The binder covers a mostly helical surface of a DUF3291 domain-containing protein. One stretch offers a hydrophobic strip of phenylalanine, proline and leucine flanked by acidic residues, and another adds a tyrosine, a threonine and a lysine. The binder is a 123-residue nanobody, and residues are numbered sequentially along each chain, not by an antibody scheme. Every structure and binding effect described here is a computational prediction, not a measurement.

Target sequence: MPRLAQFNIIKLIDELDSPTIKEFKDFLAPVNLLAEDSPGFIWRLKDETGTDATAIETPYEDPLIFVNMSVWKDYASLADYTYQTVHSYFLKSRKKWASKMAGHTAVMWYIEEGHIPSLAEAKDKLDVLNSKGSGPEAFSMTDVYHVDGSKLKS

Starting binder: EVQLVESGGGLVKPGGSLRLSCAASGRNPIPPLMAWFRQAPGKEREFVSAITRRGVTDYADSVKGRFTISRDNAKNSLYLQMNSLRAEDTAVYYCAALALIYNPDGSEVKLYWGQGTLVTVSS

Each variant is compared with the reference, the best design so far, which at first is the starting binder. Substitutions always belong to the binder. Both chains start with a leucine at position 33, so ownership matters there especially.

Problem: Is V109N predicted to weaken or strengthen the binder's grip on the target?

Solution: Neither; the predicted grip is essentially unchanged, and the reference stays. In CDR3, V109 rests against target T85 and Y89. Asparagine instead touches target V86 and hydrogen-bonds to S88 and the backbone of T85. These polar contacts seem to be an even trade for the valine's packing.

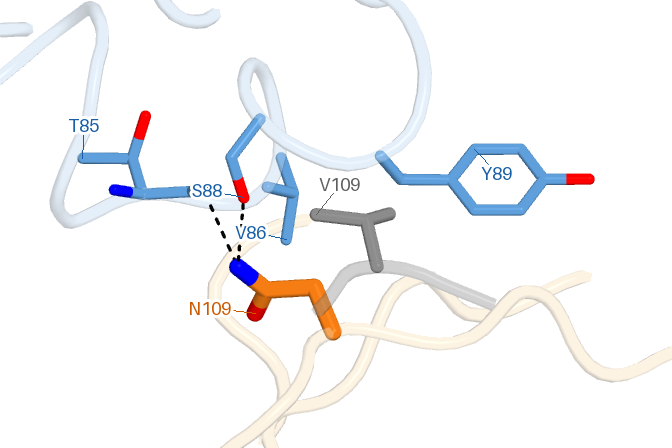
V109N beside target T85, V86, S88 and Y89, with the old side chain gray, the new one orange and target residues blue. Each close-up shows one of several predicted models, with close polar atoms joined by dashes; the text follows the consensus of the predictions, so the two can differ.

Problem: Is modelled binding impaired by A96Y?

Solution: Yes, severely. The small A96, at the base of CDR3, only grazes target F27. With tyrosine, the binder has no reliable placement on the target, which suggests too little room for a ring.

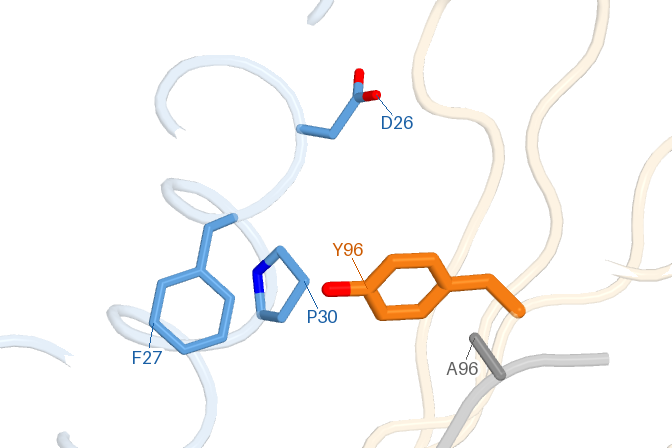
A96Y with target D26, F27 and P30.

Problem: Would L98A be a step backward for this binder?

Solution: Yes, predicted binding worsens. L98 in CDR3 lies against target Y89, whereas the alanine variant yields no dependable complex. Trimming the side chain probably removes useful hydrophobic surface.

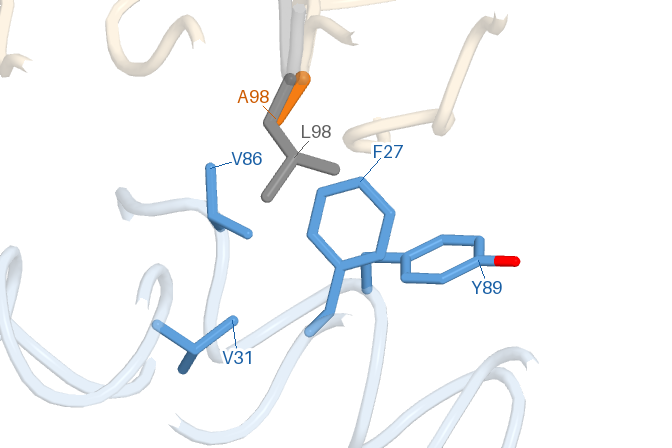
L98A with target F27, V31, V86 and Y89.

Problem: Does L33Q loosen or tighten the computed grip?

Solution: It loosens it greatly. Binder L33, in CDR1, sits against target P30 and L34, and with glutamine the bound arrangement becomes uncertain. Those nonpolar side chains offer an amide no hydrogen bonds, so burying it is probably costly.

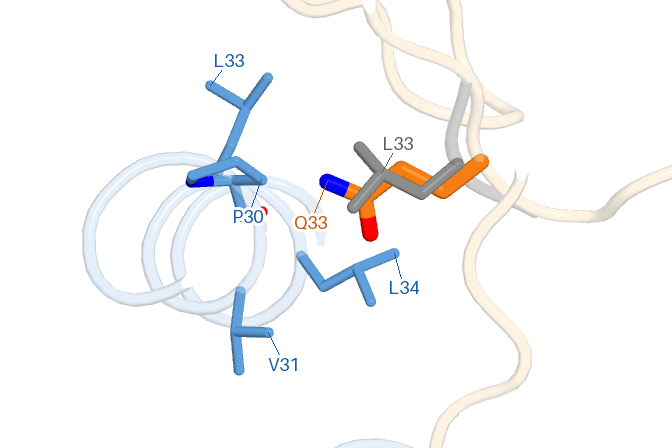
L33Q laid onto the reference pose, with target P30, V31, L33 and L34.

Problem: Does predicted binding suffer with T52N?

Solution: Yes, badly. T52 in CDR2 contacts target L33 and D37 and hydrogen-bonds to D37. Asparagine can also donate hydrogen bonds, yet no convincing complex emerges. Threonine's branched shape and the exact reach of its hydroxyl may matter more than polarity alone.

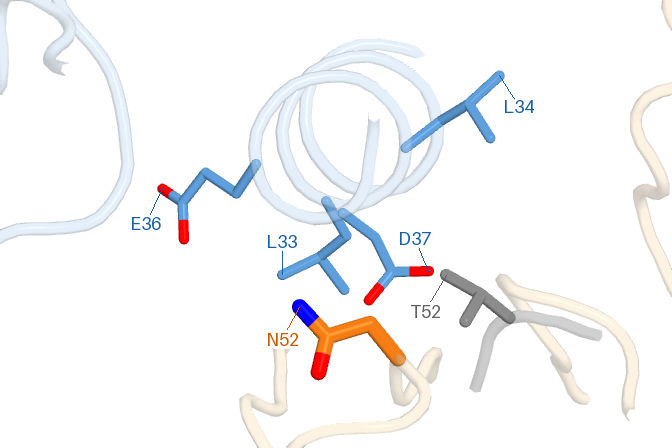
T52N with target L33, L34, E36 and D37.

Problem: Would A96M set this binder back?

Solution: Yes, it is expected to bind less well. Alanine brushes target F27, while methionine only skims target P30. The binder shifts, losing the contacts of its L98 with target Y89 and its W113 with target F27, along with the salt bridge from its E108 to target K92. As with tyrosine, bulk here seems to disturb the fit, though the flexible methionine costs less.

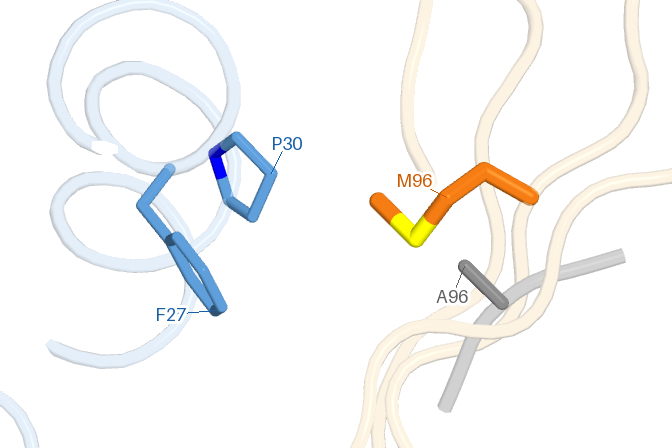
A96M with target F27 and P30.

Problem: Is the modelled grip weaker or stronger with T52R?

Solution: Much weaker. Arginine could in principle pair with target D37, the threonine's hydrogen-bond partner, but the variant cannot be placed with confidence. A complementary charge is probably of little use on a side chain too long for the site.

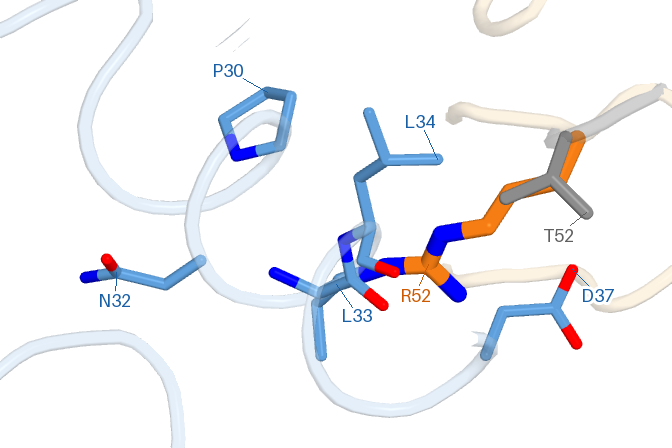
T52R with target P30, N32, L33, L34 and D37.

Problem: Is computed binding impaired by E108D?

Solution: No, it is preserved, though with no gain the substitution is not kept. E108 in CDR3 lies along target K92 and forms a salt bridge with it. The shorter aspartate keeps the bridge without the packing, and binder L33 loses touch with target L34. Side-chain length appears to matter little between these two acids.

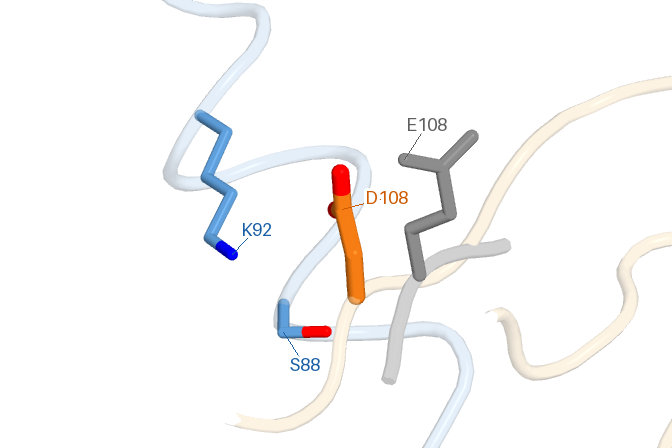
E108D with target S88 and K92.

Problem: Would L33H be a step backward?

Solution: Yes, a large one for predicted binding. The leucine's fit against target P30 and L34 gives way to an ill-defined complex. Like glutamine, histidine may bring polar atoms too close to this hydrophobic patch.

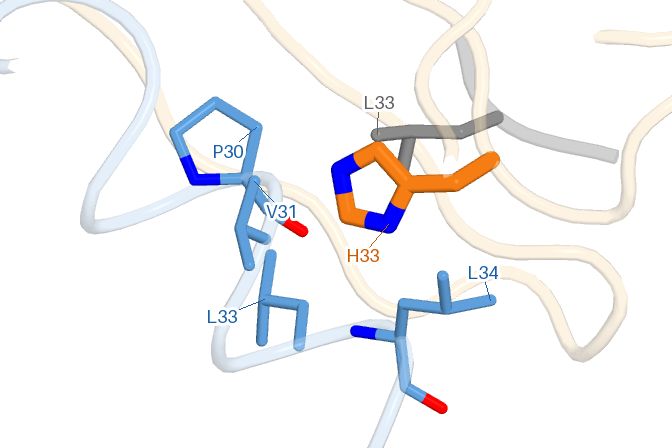
L33H with target P30, V31, L33 and L34.

Problem: Does L111D weaken or strengthen the predicted hold on the target?

Solution: It weakens it sharply. L111 in CDR3 leans on target F27, and the aspartate variant finds no trustworthy position. The likely cost is replacing a hydrophobic partner for that ring with a charge that prefers water.

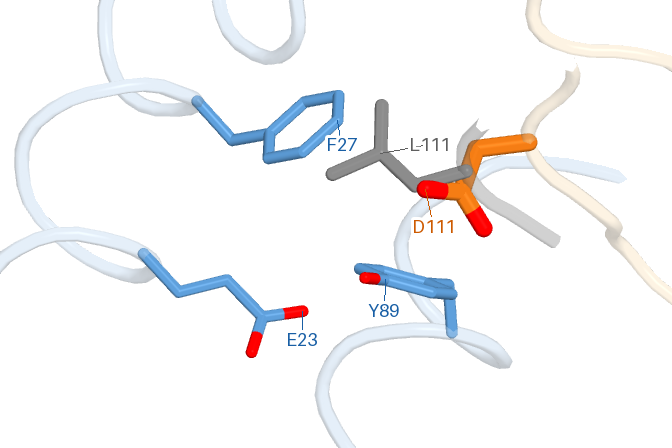
L111D with target E23, F27 and Y89.

Problem: Is T52Y expected to harm binding?

Solution: Yes, greatly. The compact threonine fits against target L33 and D37, while tyrosine leaves the binding mode unresolved. It keeps a hydroxyl, but at the end of a large ring, presumably too far out to reproduce the hydrogen bond.

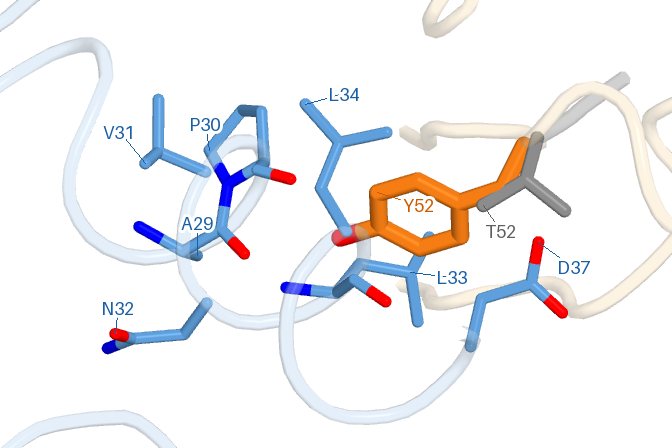
T52Y laid onto the reference pose, with target residues including P30, L33, L34 and D37.

Problem: Would the binder lose ground with L33Y?

Solution: No, in predicted binding it is more like standing still, and the reference keeps leucine. Tyrosine meets target A29, P30 and L33 in place of P30 and L34. The binder shifts: its E108 gains target Y89 and its V109 gains target F27 and V86, while its F37 leaves target F27 and its F47 and A50 leave target P30. Tyrosine's largely nonpolar ring may explain why it is tolerated where glutamine and histidine are not.

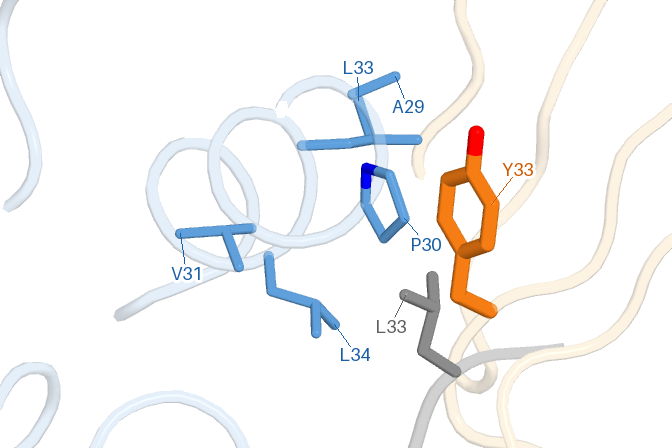
L33Y with target A29, P30, V31, L33 and L34.

Problem: Does A50W make the modelled grip looser or firmer?

Solution: Looser. A50 in CDR2 touches target P30, and tryptophan spreads over D26, F27, P30 and L33. Binder T52 and L98 also gain contacts, but binder F47 loses target P30 and the salt bridge to target K92 disappears. The ring may be displacing its neighbours, so wider contact need not mean a better fit.

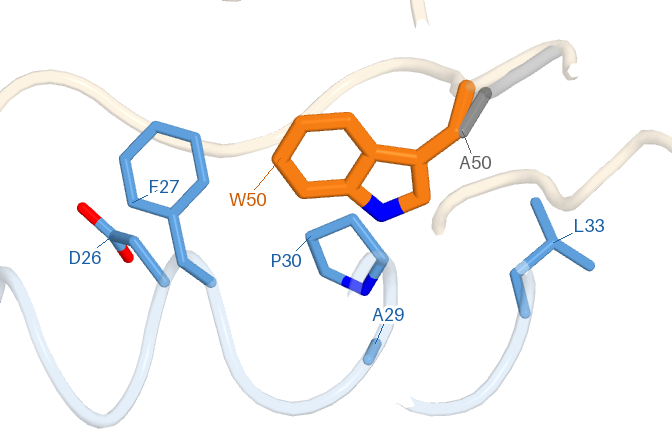
A50W with target D26, F27, A29, P30 and L33.

Problem: Is predicted binding impaired by L111W?

Solution: Yes, though less than by aspartate. Tryptophan keeps the leucine's contact with target F27 and adds P30. Binder F47 and L100 pick up target A29 and T85 respectively, but binder L98 leaves target Y89 and the salt bridge to target K92 breaks. The position seems to favor a hydrophobic side chain of moderate size.

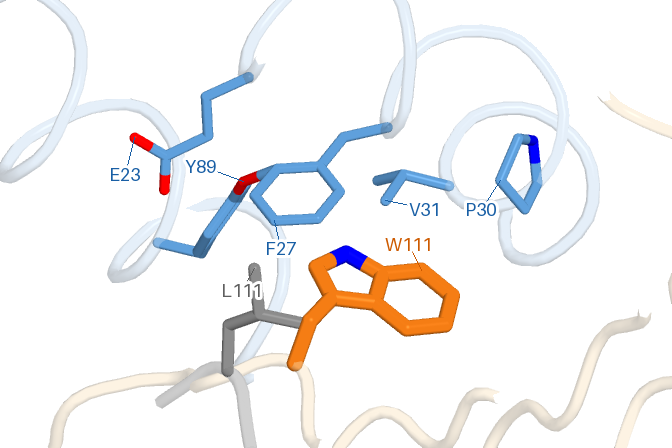
L111W with target E23, F27, P30, V31 and Y89.

Problem: Would K110Y be a setback?

Solution: No, computed binding stays about level, and the reference stands. Neither residue at this CDR3 position makes steady contact with the target. Binder T52 gains target L34, and binder L98 and V109 gain target V86. Meanwhile binder L98 leaves target Y89 and the salt bridge to target K92 goes, so those losses alone may not explain the results for A96M, A50W and L111W.

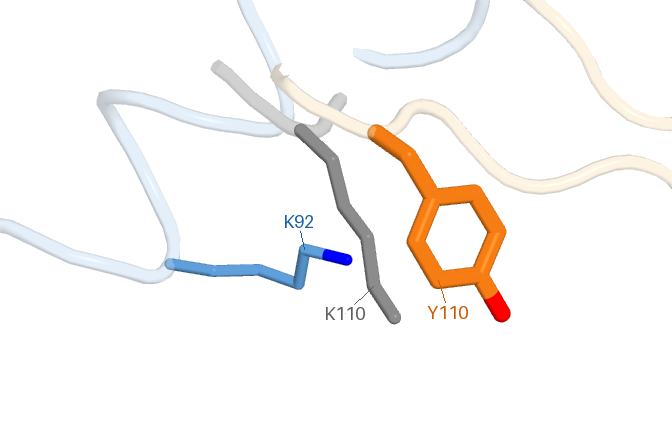
K110Y with target K92.

Problem: Does V56K weaken or strengthen the predicted grip?

Solution: It strengthens it, and this variant becomes the reference. V56 in CDR2 rests on target L33 and D37; lysine keeps both and reaches E36. Its hydrocarbon stem can pack as valine does, and its positive tip plausibly suits this acidic patch, although no salt bridge is seen. Binder T52 and R54 also gain target L34 and P39 respectively, while binder L33 trades target L34 for V86.

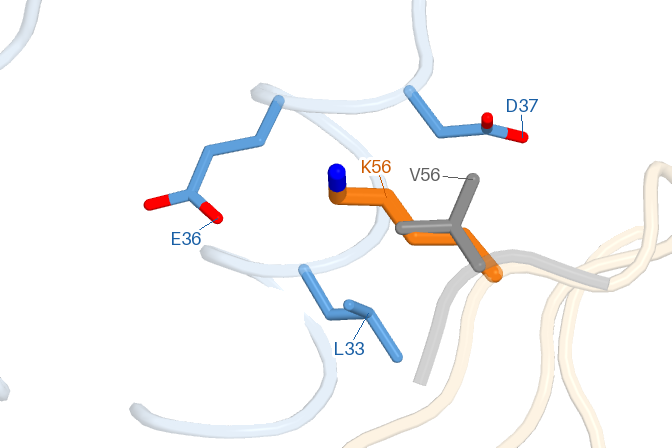
V56K with target L33, E36 and D37.

Problem: Is modelled binding impaired by adding L33V to the V56K reference?

Solution: Not at all; it is enhanced, and the substitution is kept. The leucine touches target P30 and V86, whereas valine meets P30 and L34. The binder shifts, bringing its F37 and L98 onto target P30 and its L111 onto target D26. Its F37 leaves target F27, and its F47 and A50 leave target P30. A smaller side chain that is still nonpolar may let the binder settle more comfortably against the helix.

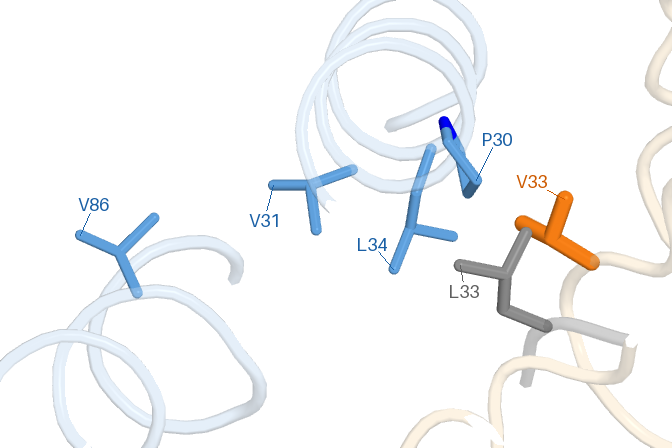
L33V with target P30, V31, L34 and V86.

The best design of the series is L33V+V56K. Its predicted binding is far better than the starting binder's, and its interface is modelled with moderate confidence.

Final binder: EVQLVESGGGLVKPGGSLRLSCAASGRNPIPPVMAWFRQAPGKEREFVSAITRRGKTDYADSVKGRFTISRDNAKNSLYLQMNSLRAEDTAVYYCAALALIYNPDGSEVKLYWGQGTLVTVSS

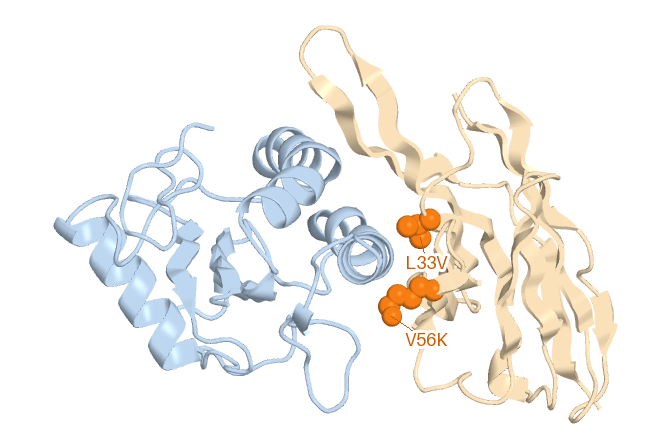
The whole final complex, with the target pale blue, the binder pale orange and the side chains changed by L33V+V56K as orange spheres.

What does this target want from a binder? The predictions favor well-fitted hydrophobic cover for target F27, P30, V31 and L34, supplied by binder V33, L98 and L111. The binder's framework aromatics F37, F47 and W113 lie on the same helical stretch, and its R45 forms a salt bridge with target D26 and a backbone hydrogen bond to target K22. Valine does best of the residues tried at binder position 33, leucine at 98 and 111, and alanine at 50 and 96.

Near target E36 and D37, the predictions favor a compact hydrogen-bonding threonine at binder position 52 and a long, positive lysine at 56, with binder R54 and D58 packing alongside. Binder positions 108 to 110 tolerate the substitutions tried but gain nothing from them. The changes to avoid, on these predictions, are glutamine or histidine at binder position 33, an acid at 111, trimming 98, replacing T52 with a larger residue, and extra bulk at 50, 96 or 111.